Designing a nanobody against the Mementomorivirus head-to-tail stopper

The target is the head-to-tail stopper of Mementomorivirus, possibly a single domain of it: MSAWSGTIAVEGRPTDDGRMLMPGRITWPDLPMPLREPDHGEEIGTVQTITREGDLLRATGTWNEAPEEIGLAINILGGESQFATDGAVMVVTGGRIAGVYTSENPAWPEARMDPTEPTT

The starting nanobody, numbered sequentially along its chain, is: QVQLQESGGGLVQAGGSLRLSCAASGSTFSELLMGWYRQAPGKQRELVAVIYRSATNYADSVKGRFTISRDNAKNTVYLQMDSLRPEDTAVYYCNAIGVYKLRGGYWGQGTQVTVSS

Structure prediction before any mutation:
Amino acid sequence: MSAWSGTIAVEGRPTDDGRMLMPGRITWPDLPMPLREPDHGEEIGTVQTITREGDLLRATGTWNEAPEEIGLAINILGGESQFATDGAVMVVTGGRIAGVYTSENPAWPEARMDPTEPTT
Amino acid sequence: QVQLQESGGGLVQAGGSLRLSCAASGSTFSELLMGWYRQAPGKQRELVAVIYRSATNYADSVKGRFTISRDNAKNTVYLQMDSLRPEDTAVYYCNAIGVYKLRGGYWGQGTQVTVSS
Repeated sequence: MSAWSGTIAVEGRPTDDGRMLMPGRITWPDLPMPLREPDHGEEIGTVQTITREGDLLRATGTWNEAPEEIGLAINILGGESQFATDGAVMVVTGGRIAGVYTSENPAWPEARMDPTEPTT
Repeated sequence: QVQLQESGGGLVQAGGSLRLSCAASGSTFSELLMGWYRQAPGKQRELVAVIYRSATNYADSVKGRFTISRDNAKNTVYLQMDSLRPEDTAVYYCNAIGVYKLRGGYWGQGTQVTVSS
């Protein structure tokens, strides 16, 4: 097993396709939870912690197999949303993280695993 | 996964109208957030209009002139563009994404709209 850390979401900043997570409103279940391949694929590891660090949702965990993609994504259940009144942005005002996935196409450029430390 | 094909672009004189179409393939079209974006030469891509189920929203620059709509039976979203201005000249892109799936969305290849003065 190998450890990973990274960013799984960014709150308070719209995606380039007009979605924004309202700061402080996204929750998550008791951990650990699975880390999966894209499109509800096979479990390849775990998510062991999630913490809010400024605008970032940061996570740590382990993986059993090296992922092909280092991008990270979430899906949300029980979500609530509304259009912003002064723009064409869909604001997600609540919900619970139901999955964490690797992704070739993350919603934010920050949403990815941190680089592994090089061997000296 | 989701494939998007835009059509209906072209050349039109100022004050004229065009209707853009975006056909989508996928299993849950009615649950997708569909949008139109545009990019003029040398500028960043900007949002024009979005639709989620029956709710719509527009960029301020197009309110009252453009109308987004969808036909779920045909898996198609439309942009009716009226009172066109030279400033509306751009490539128009269709976009689709699940609201609660926080990964990047799907984009069409774009259709050119040119408004001459």

All structures and binding outcomes here are computed predictions, and none has been measured in an experiment.

If a mutant with Y58V, Y100T and L102W were made, would it lose grip on the target? Yes, its predicted grip loosens. In the binder's CDR3 loop, Y100 lies against target I76, G79, E80, S81 and V92. The smaller threonine keeps the backbone hydrogen bond to I76 but otherwise touches only target L77. W102 reaches more of the target than leucine does, while position 58 in CDR2 makes no lasting contact either way. The binder shifts, and CDR2 loses contacts with target F83 and M90. No one edit can be singled out, and the starting design stays.

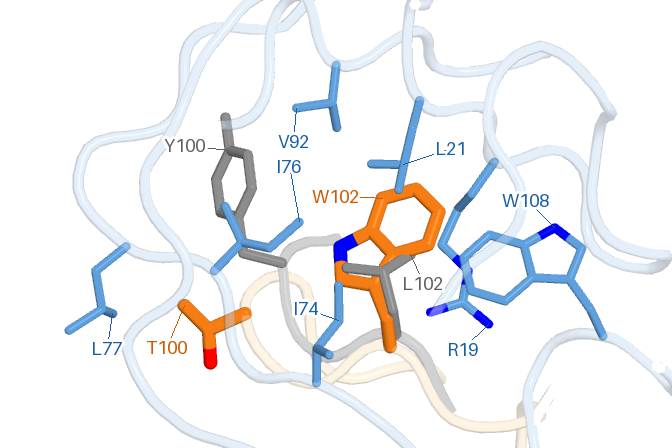
L102W and Y100T near target R19, I74, I76 and W108, with old side chains in gray, new ones in orange and target residues in blue. Throughout, dashed lines are the polar contacts of just the one model drawn; the text goes by what most predictions agree on, which may be fewer bonds.

Do Y52W, V99N and R103D together bring about stronger binding than the starting design's? No, predicted binding weakens sharply, and the mutant has no reliable placement on the target. Binder Y52 and V99 normally rest against target M90, and R103 forms a salt bridge with target D39. Aspartate would turn that attraction into repulsion, and asparagine suits a methionine less well than valine does, but these effects cannot be separated.

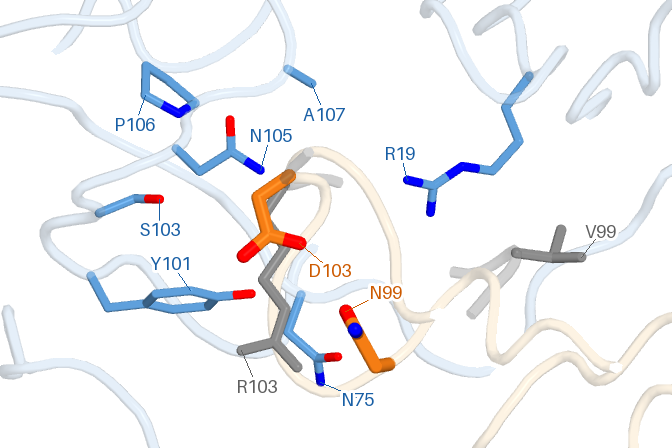
R103D and V99N, with target R19, N75, S103 and N105.

What is the net effect of G104A, in CDR3? A predicted gain in binding. Like glycine, alanine forms a backbone hydrogen bond with target N105, and it now nestles against that residue too. The added methyl group may supply a little contact or steady the loop. This mutant becomes the best design so far.

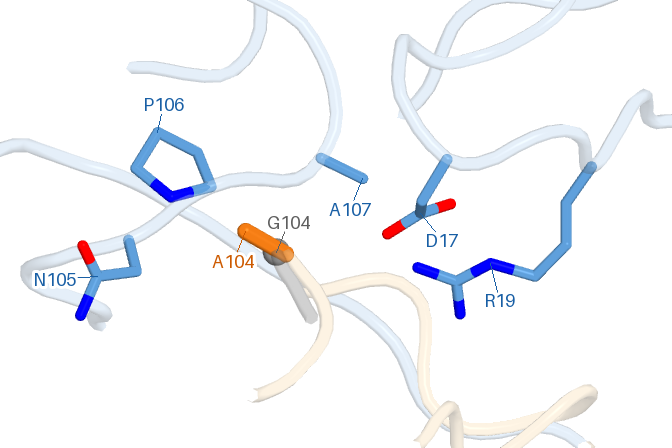
G104A, with target D17, R19, N105 and P106.

Would G105Y, at the next position, loosen the binder's grip? Yes, the predicted grip loosens greatly, and no dependable complex emerges. The backbone of binder G105 hydrogen-bonds to target D17. Glycine allows close approaches and unusual backbone angles, either of which a tyrosine could prevent.

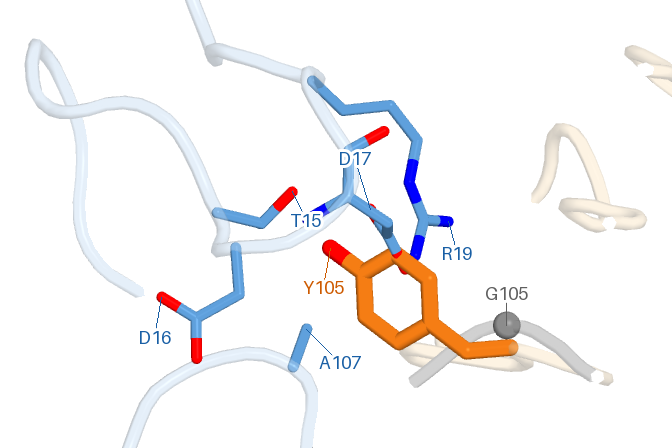
G105Y laid onto the earlier design's pose, with target D16, D17, R19 and A107.

Does Y52R in CDR2 give stronger binding than the best design so far? No, modelled binding weakens. The tyrosine ring leans on target M90, whereas arginine only grazes target S81, and binder A55 loses its contact with target F83. A flexible, charged side chain seems a poor cover for this hydrophobic patch.

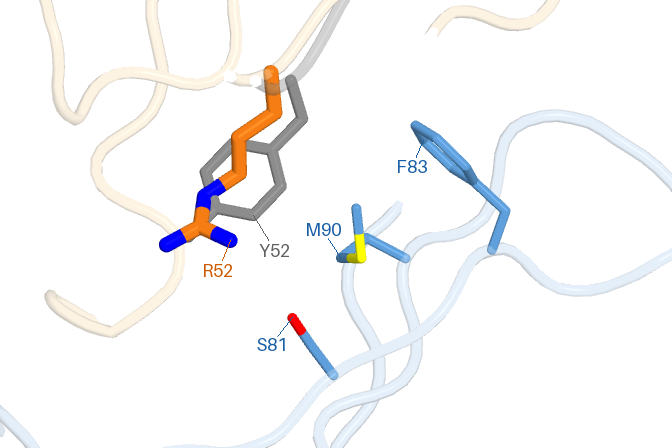
Y52R, with target S81, F83 and M90.

What does G105K do to binding overall? It brings a large predicted loss, with no trustworthy placement of the binder. Lysine might seem a natural partner for the acidic target D17, but glycine makes that contact through its backbone. As with tyrosine, the side chain probably has no room.

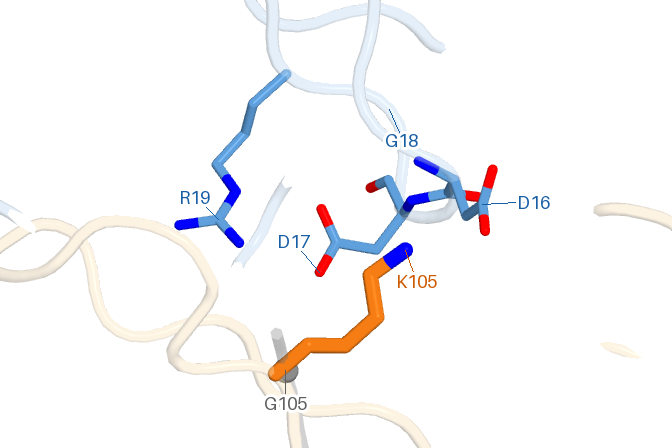
G105K laid onto the earlier design's pose, with target D16, D17, G18 and R19.

If the N57R mutant were made, would it lose its hold? No, its hold is predicted to tighten. In the best design so far, this CDR2 asparagine touches target G87. Arginine instead hydrogen-bonds to the backbone of target A84, and its longer reach may suit this target loop. N57R is carried forward alongside G104A.

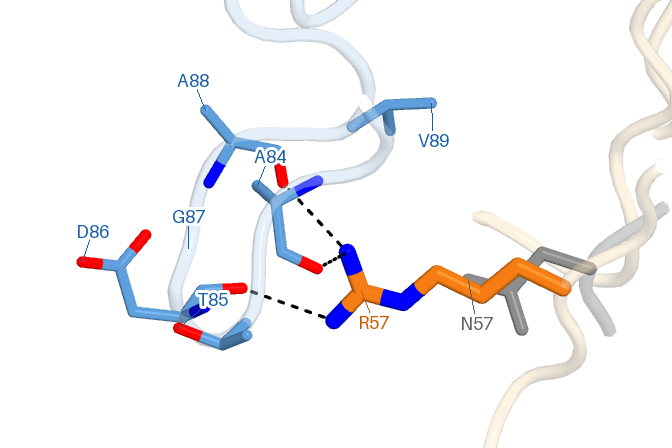
N57R, with target A84, D86, G87 and A88.

Does Y100N strengthen binding? No, computed binding falls steeply. Asparagine keeps the backbone bond and side-chain contact with target I76, but gives up tyrosine's contacts with G79, E80, S81 and V92, hydrogen bonds included. A new contact between binder R57 and target G87 does not compensate. A short polar side chain probably leaves too much of this surface uncovered.

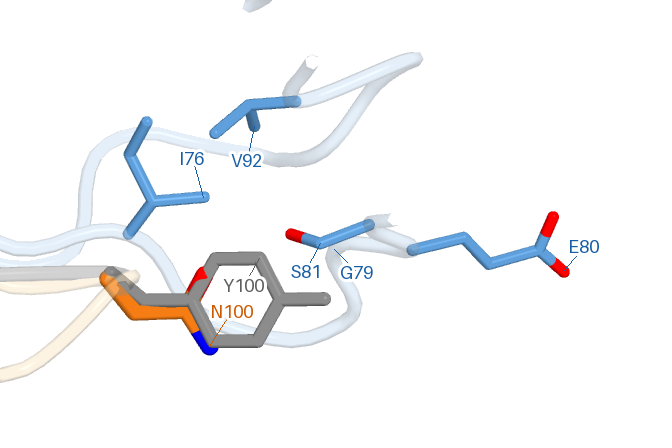
Y100N, with target I76, G79, E80, S81 and V92.

What is the net effect of combining V50L, G98L and Y100K? A large predicted loss, and the binder's position becomes uncertain. Before the edits, V50 in CDR2 touches target F83 and V89, and the G98 backbone bonds to target R19. Lysine at 100 would bring a charge close to the nonpolar target I76 and V92, which makes it a suspect, although either leucine could contribute.

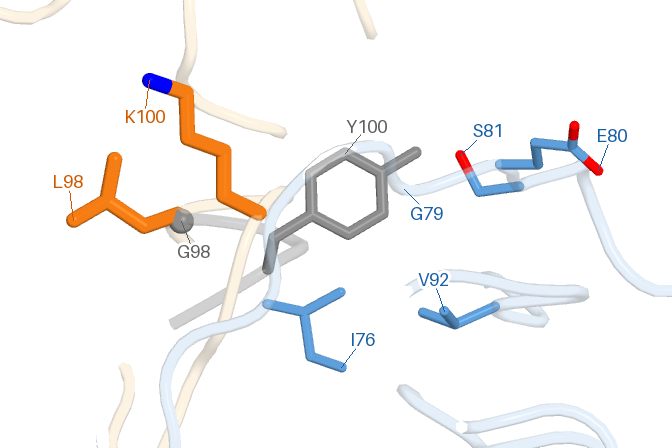
Y100K and G98L laid onto the earlier design's pose, with target I76, E80, S81 and V92.

Would a mutant carrying I97V and K101V, both in CDR3, lose grip? No, its modelled grip tightens. V97 touches target D17 and R19 just as isoleucine does, and V101 retains the backbone bond to R19, so the contacts do not explain the gain. Removing a positive charge near that arginine might help, but neither edit is tested alone. Both join the best design so far.

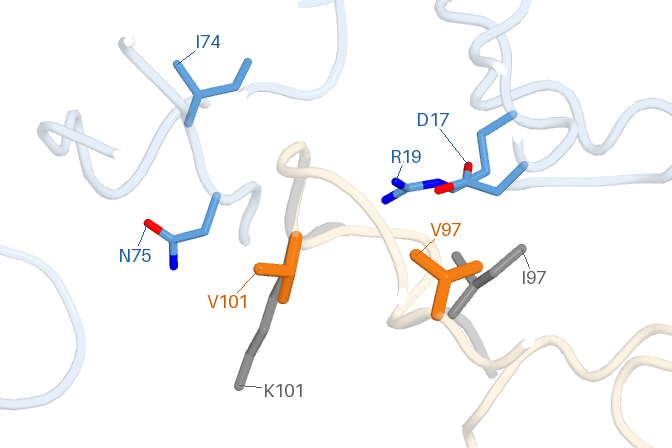
K101V and I97V, with target D17, R19, I74 and N75.

Does L33V in CDR1 lead to stronger binding? No, predicted binding is much weaker. Leucine sits against both target F83 and M90, while valine only brushes M90. Both side chains are hydrophobic, so the likely problem is that valine is too short.

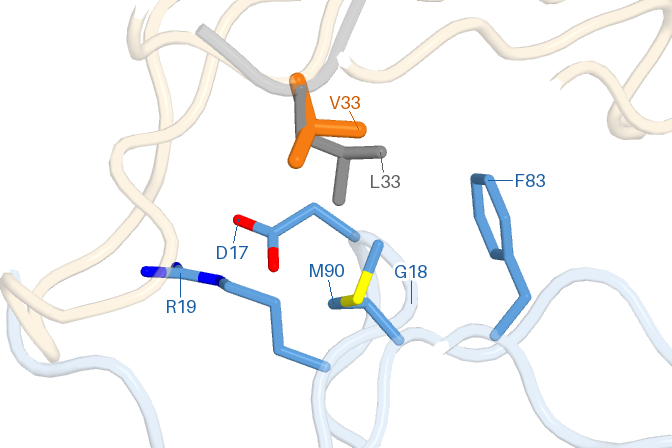
L33V, with target R19, F83 and M90.

What follows from R57N, which restores the original residue? A net loss in predicted binding. By now the arginine lies along target F83 and A88. Asparagine keeps F83, loses A88 and hydrogen-bonds to the backbone of target A84 and G87. Those bonds do not make up the difference, which suggests that reach matters more here than hydrogen bonding. R57 stays.

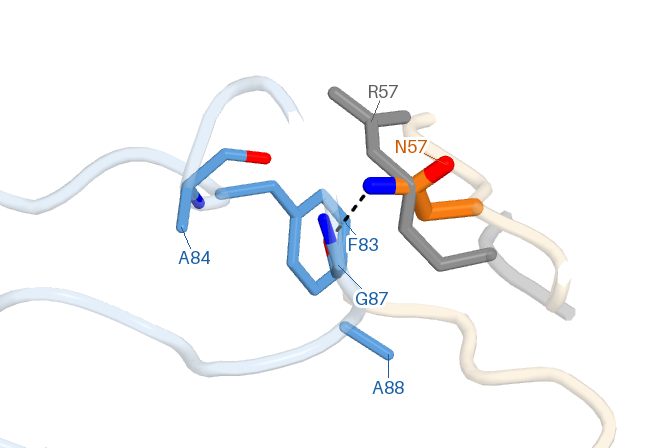
R57N, with target F83, A84, G87 and A88.

If L32Y, L33M and G98L were made together, would the grip slacken? No, it is predicted to tighten. Position 32 in CDR1 has no persistent target contact before or after. M33 is long enough to keep both target F83 and M90, and L98 keeps the backbone bond to target R19. The contacts reveal no cause for the gain, though leucine at 98 is evidently tolerated in this setting. All three edits are carried forward.

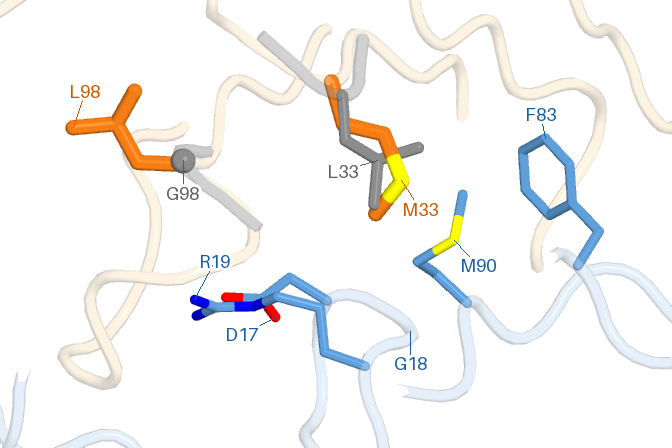
L33M and G98L, with target D17, R19, F83 and M90.

Do L98T, L102R and A104V bring about stronger binding? No, computed binding drops heavily, and no convincing complex forms. Binder L102 normally sits in a hydrophobic pocket made by target L21, I74, I76 and W108, where burying an arginine should be costly. Threonine and valine could also disturb the backbone bonds to target R19 and N105, so the cause remains open.

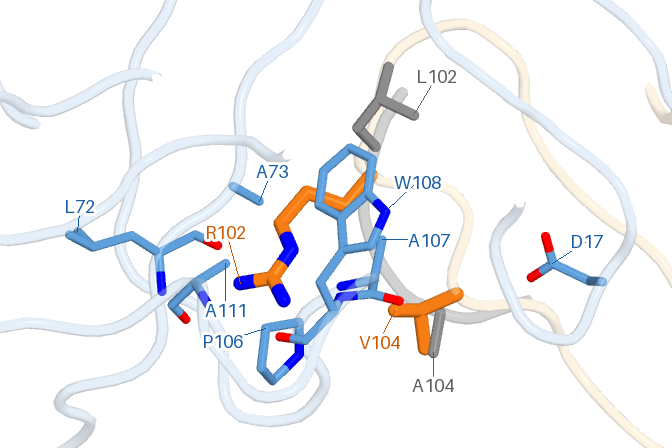
L102R and A104V laid onto the earlier design's pose, with target A73, P106, A107 and W108.

What is the net effect of L102F? Essentially none on predicted binding. Phenylalanine keeps leucine's pocket contacts and its backbone bond to target I74, and also reaches target T15, R19, V92 and A107. The pocket appears to accept a larger hydrophobic group without rewarding it. L102 stays.

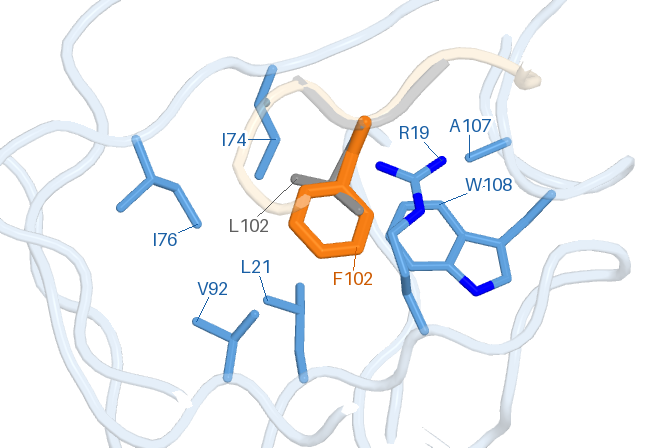
L102F, with target L21, I74, I76, V92 and W108.

Would the Y100M mutant lose grip? No, its predicted grip stays about the same. Methionine still covers target I76, G79, E80 and V92 and keeps the backbone bond to I76, but loses the hydrogen bonds to G79 and S81. Binder V99 gains a backbone bond to target R19. Set beside asparagine, this suggests that nonpolar bulk matters more at 100 than tyrosine's polar contacts. Y100 is kept.

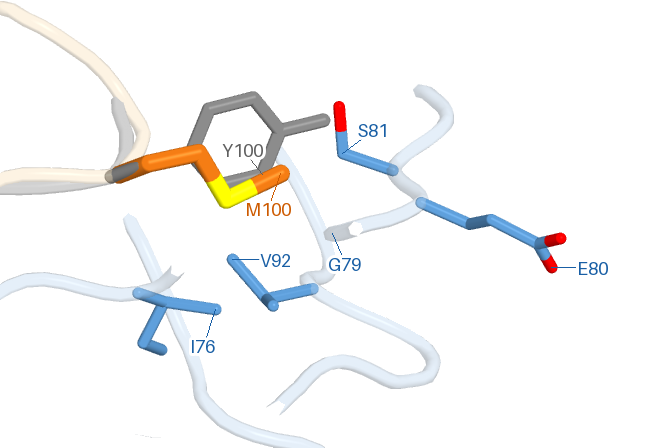
Y100M, with target I76, G79, E80 and V92.

Does going back to glycine with A104G strengthen binding? No, modelled binding roughly matches the best design so far. Glycine trades alanine's side-chain contact with target N105 for further backbone hydrogen bonding to it, and framework R45 gains a salt bridge with target D16. Alanine's earlier advantage therefore seems to depend on the rest of the design. A104 remains.

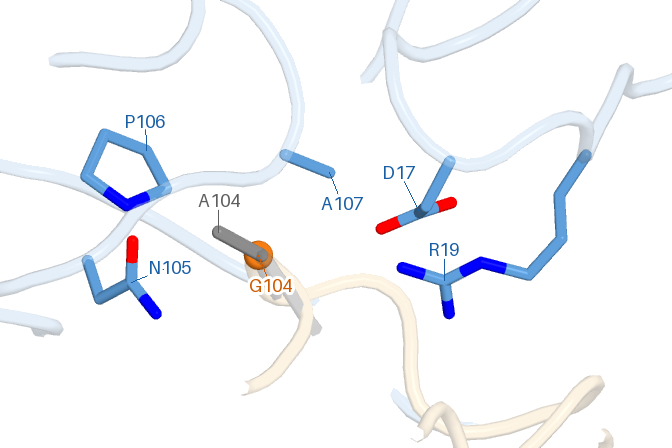
A104G, with target D17, R19, N105 and P106.

What is the net effect of G105L? A large loss in predicted binding. Leucine hardly meets target D17, and the backbone bond to it is gone. Framework W107 also loses contact with D17, while binder M33 gains one with target R19. Aromatic, charged and aliphatic replacements all fare badly, which points to a need for glycine's small size or backbone freedom.

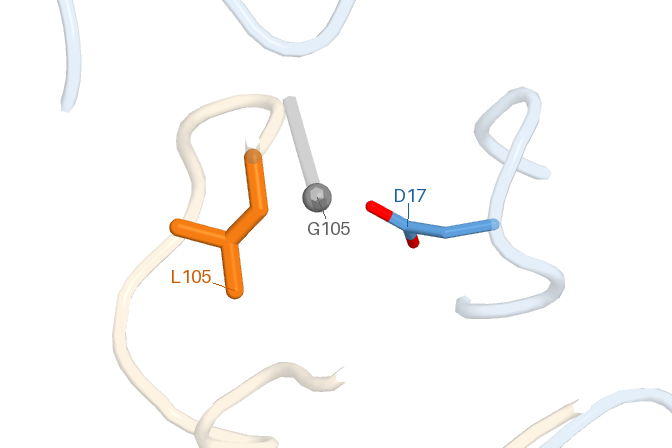
G105L, with target D17.

The best design overall carries L32Y, L33M, N57R, I97V, G98L, K101V and G104A. It is predicted to bind far better than the start, with a confidently modelled interface: QVQLQESGGGLVQAGGSLRLSCAASGSTFSEYMMGWYRQAPGKQRELVAVIYRSATRYADSVKGRFTISRDNAKNTVYLQMDSLRPEDTAVYYCNAVLVYVLRAGYWGQGTQVTVSS

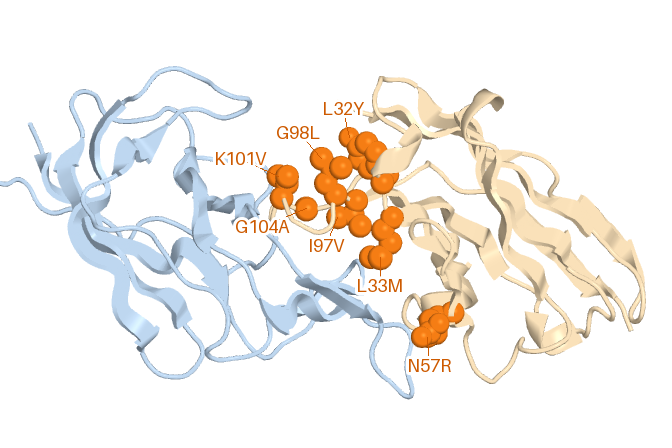
The final complex, with the target in pale blue, the binder in pale orange and side chains that differ from the start as orange spheres.

For this target, the predictions favor a CDR3 that fastens its backbone to target D17, R19, I74, I76 and N105 and presents two hydrophobic anchors. Binder position 100 needs a large, mostly nonpolar side chain, tyrosine or methionine, over target I76 and V92. Position 102 suits leucine or phenylalanine in the pocket by target L21 and W108. Position 104 can be alanine or glycine, and 105 should stay glycine.

At the target's F83 and M90 patch, the predictions favor leucine or methionine at binder position 33, tyrosine at 52, and arginine at 57 reaching toward target A88. They argue against shortening 33 to valine, putting arginine at 52, placing a small polar residue at 100, or adding a bulky side chain at 105. Charges at 100 and 102 and a charge reversal at 103 also look risky, although these appear only alongside other edits.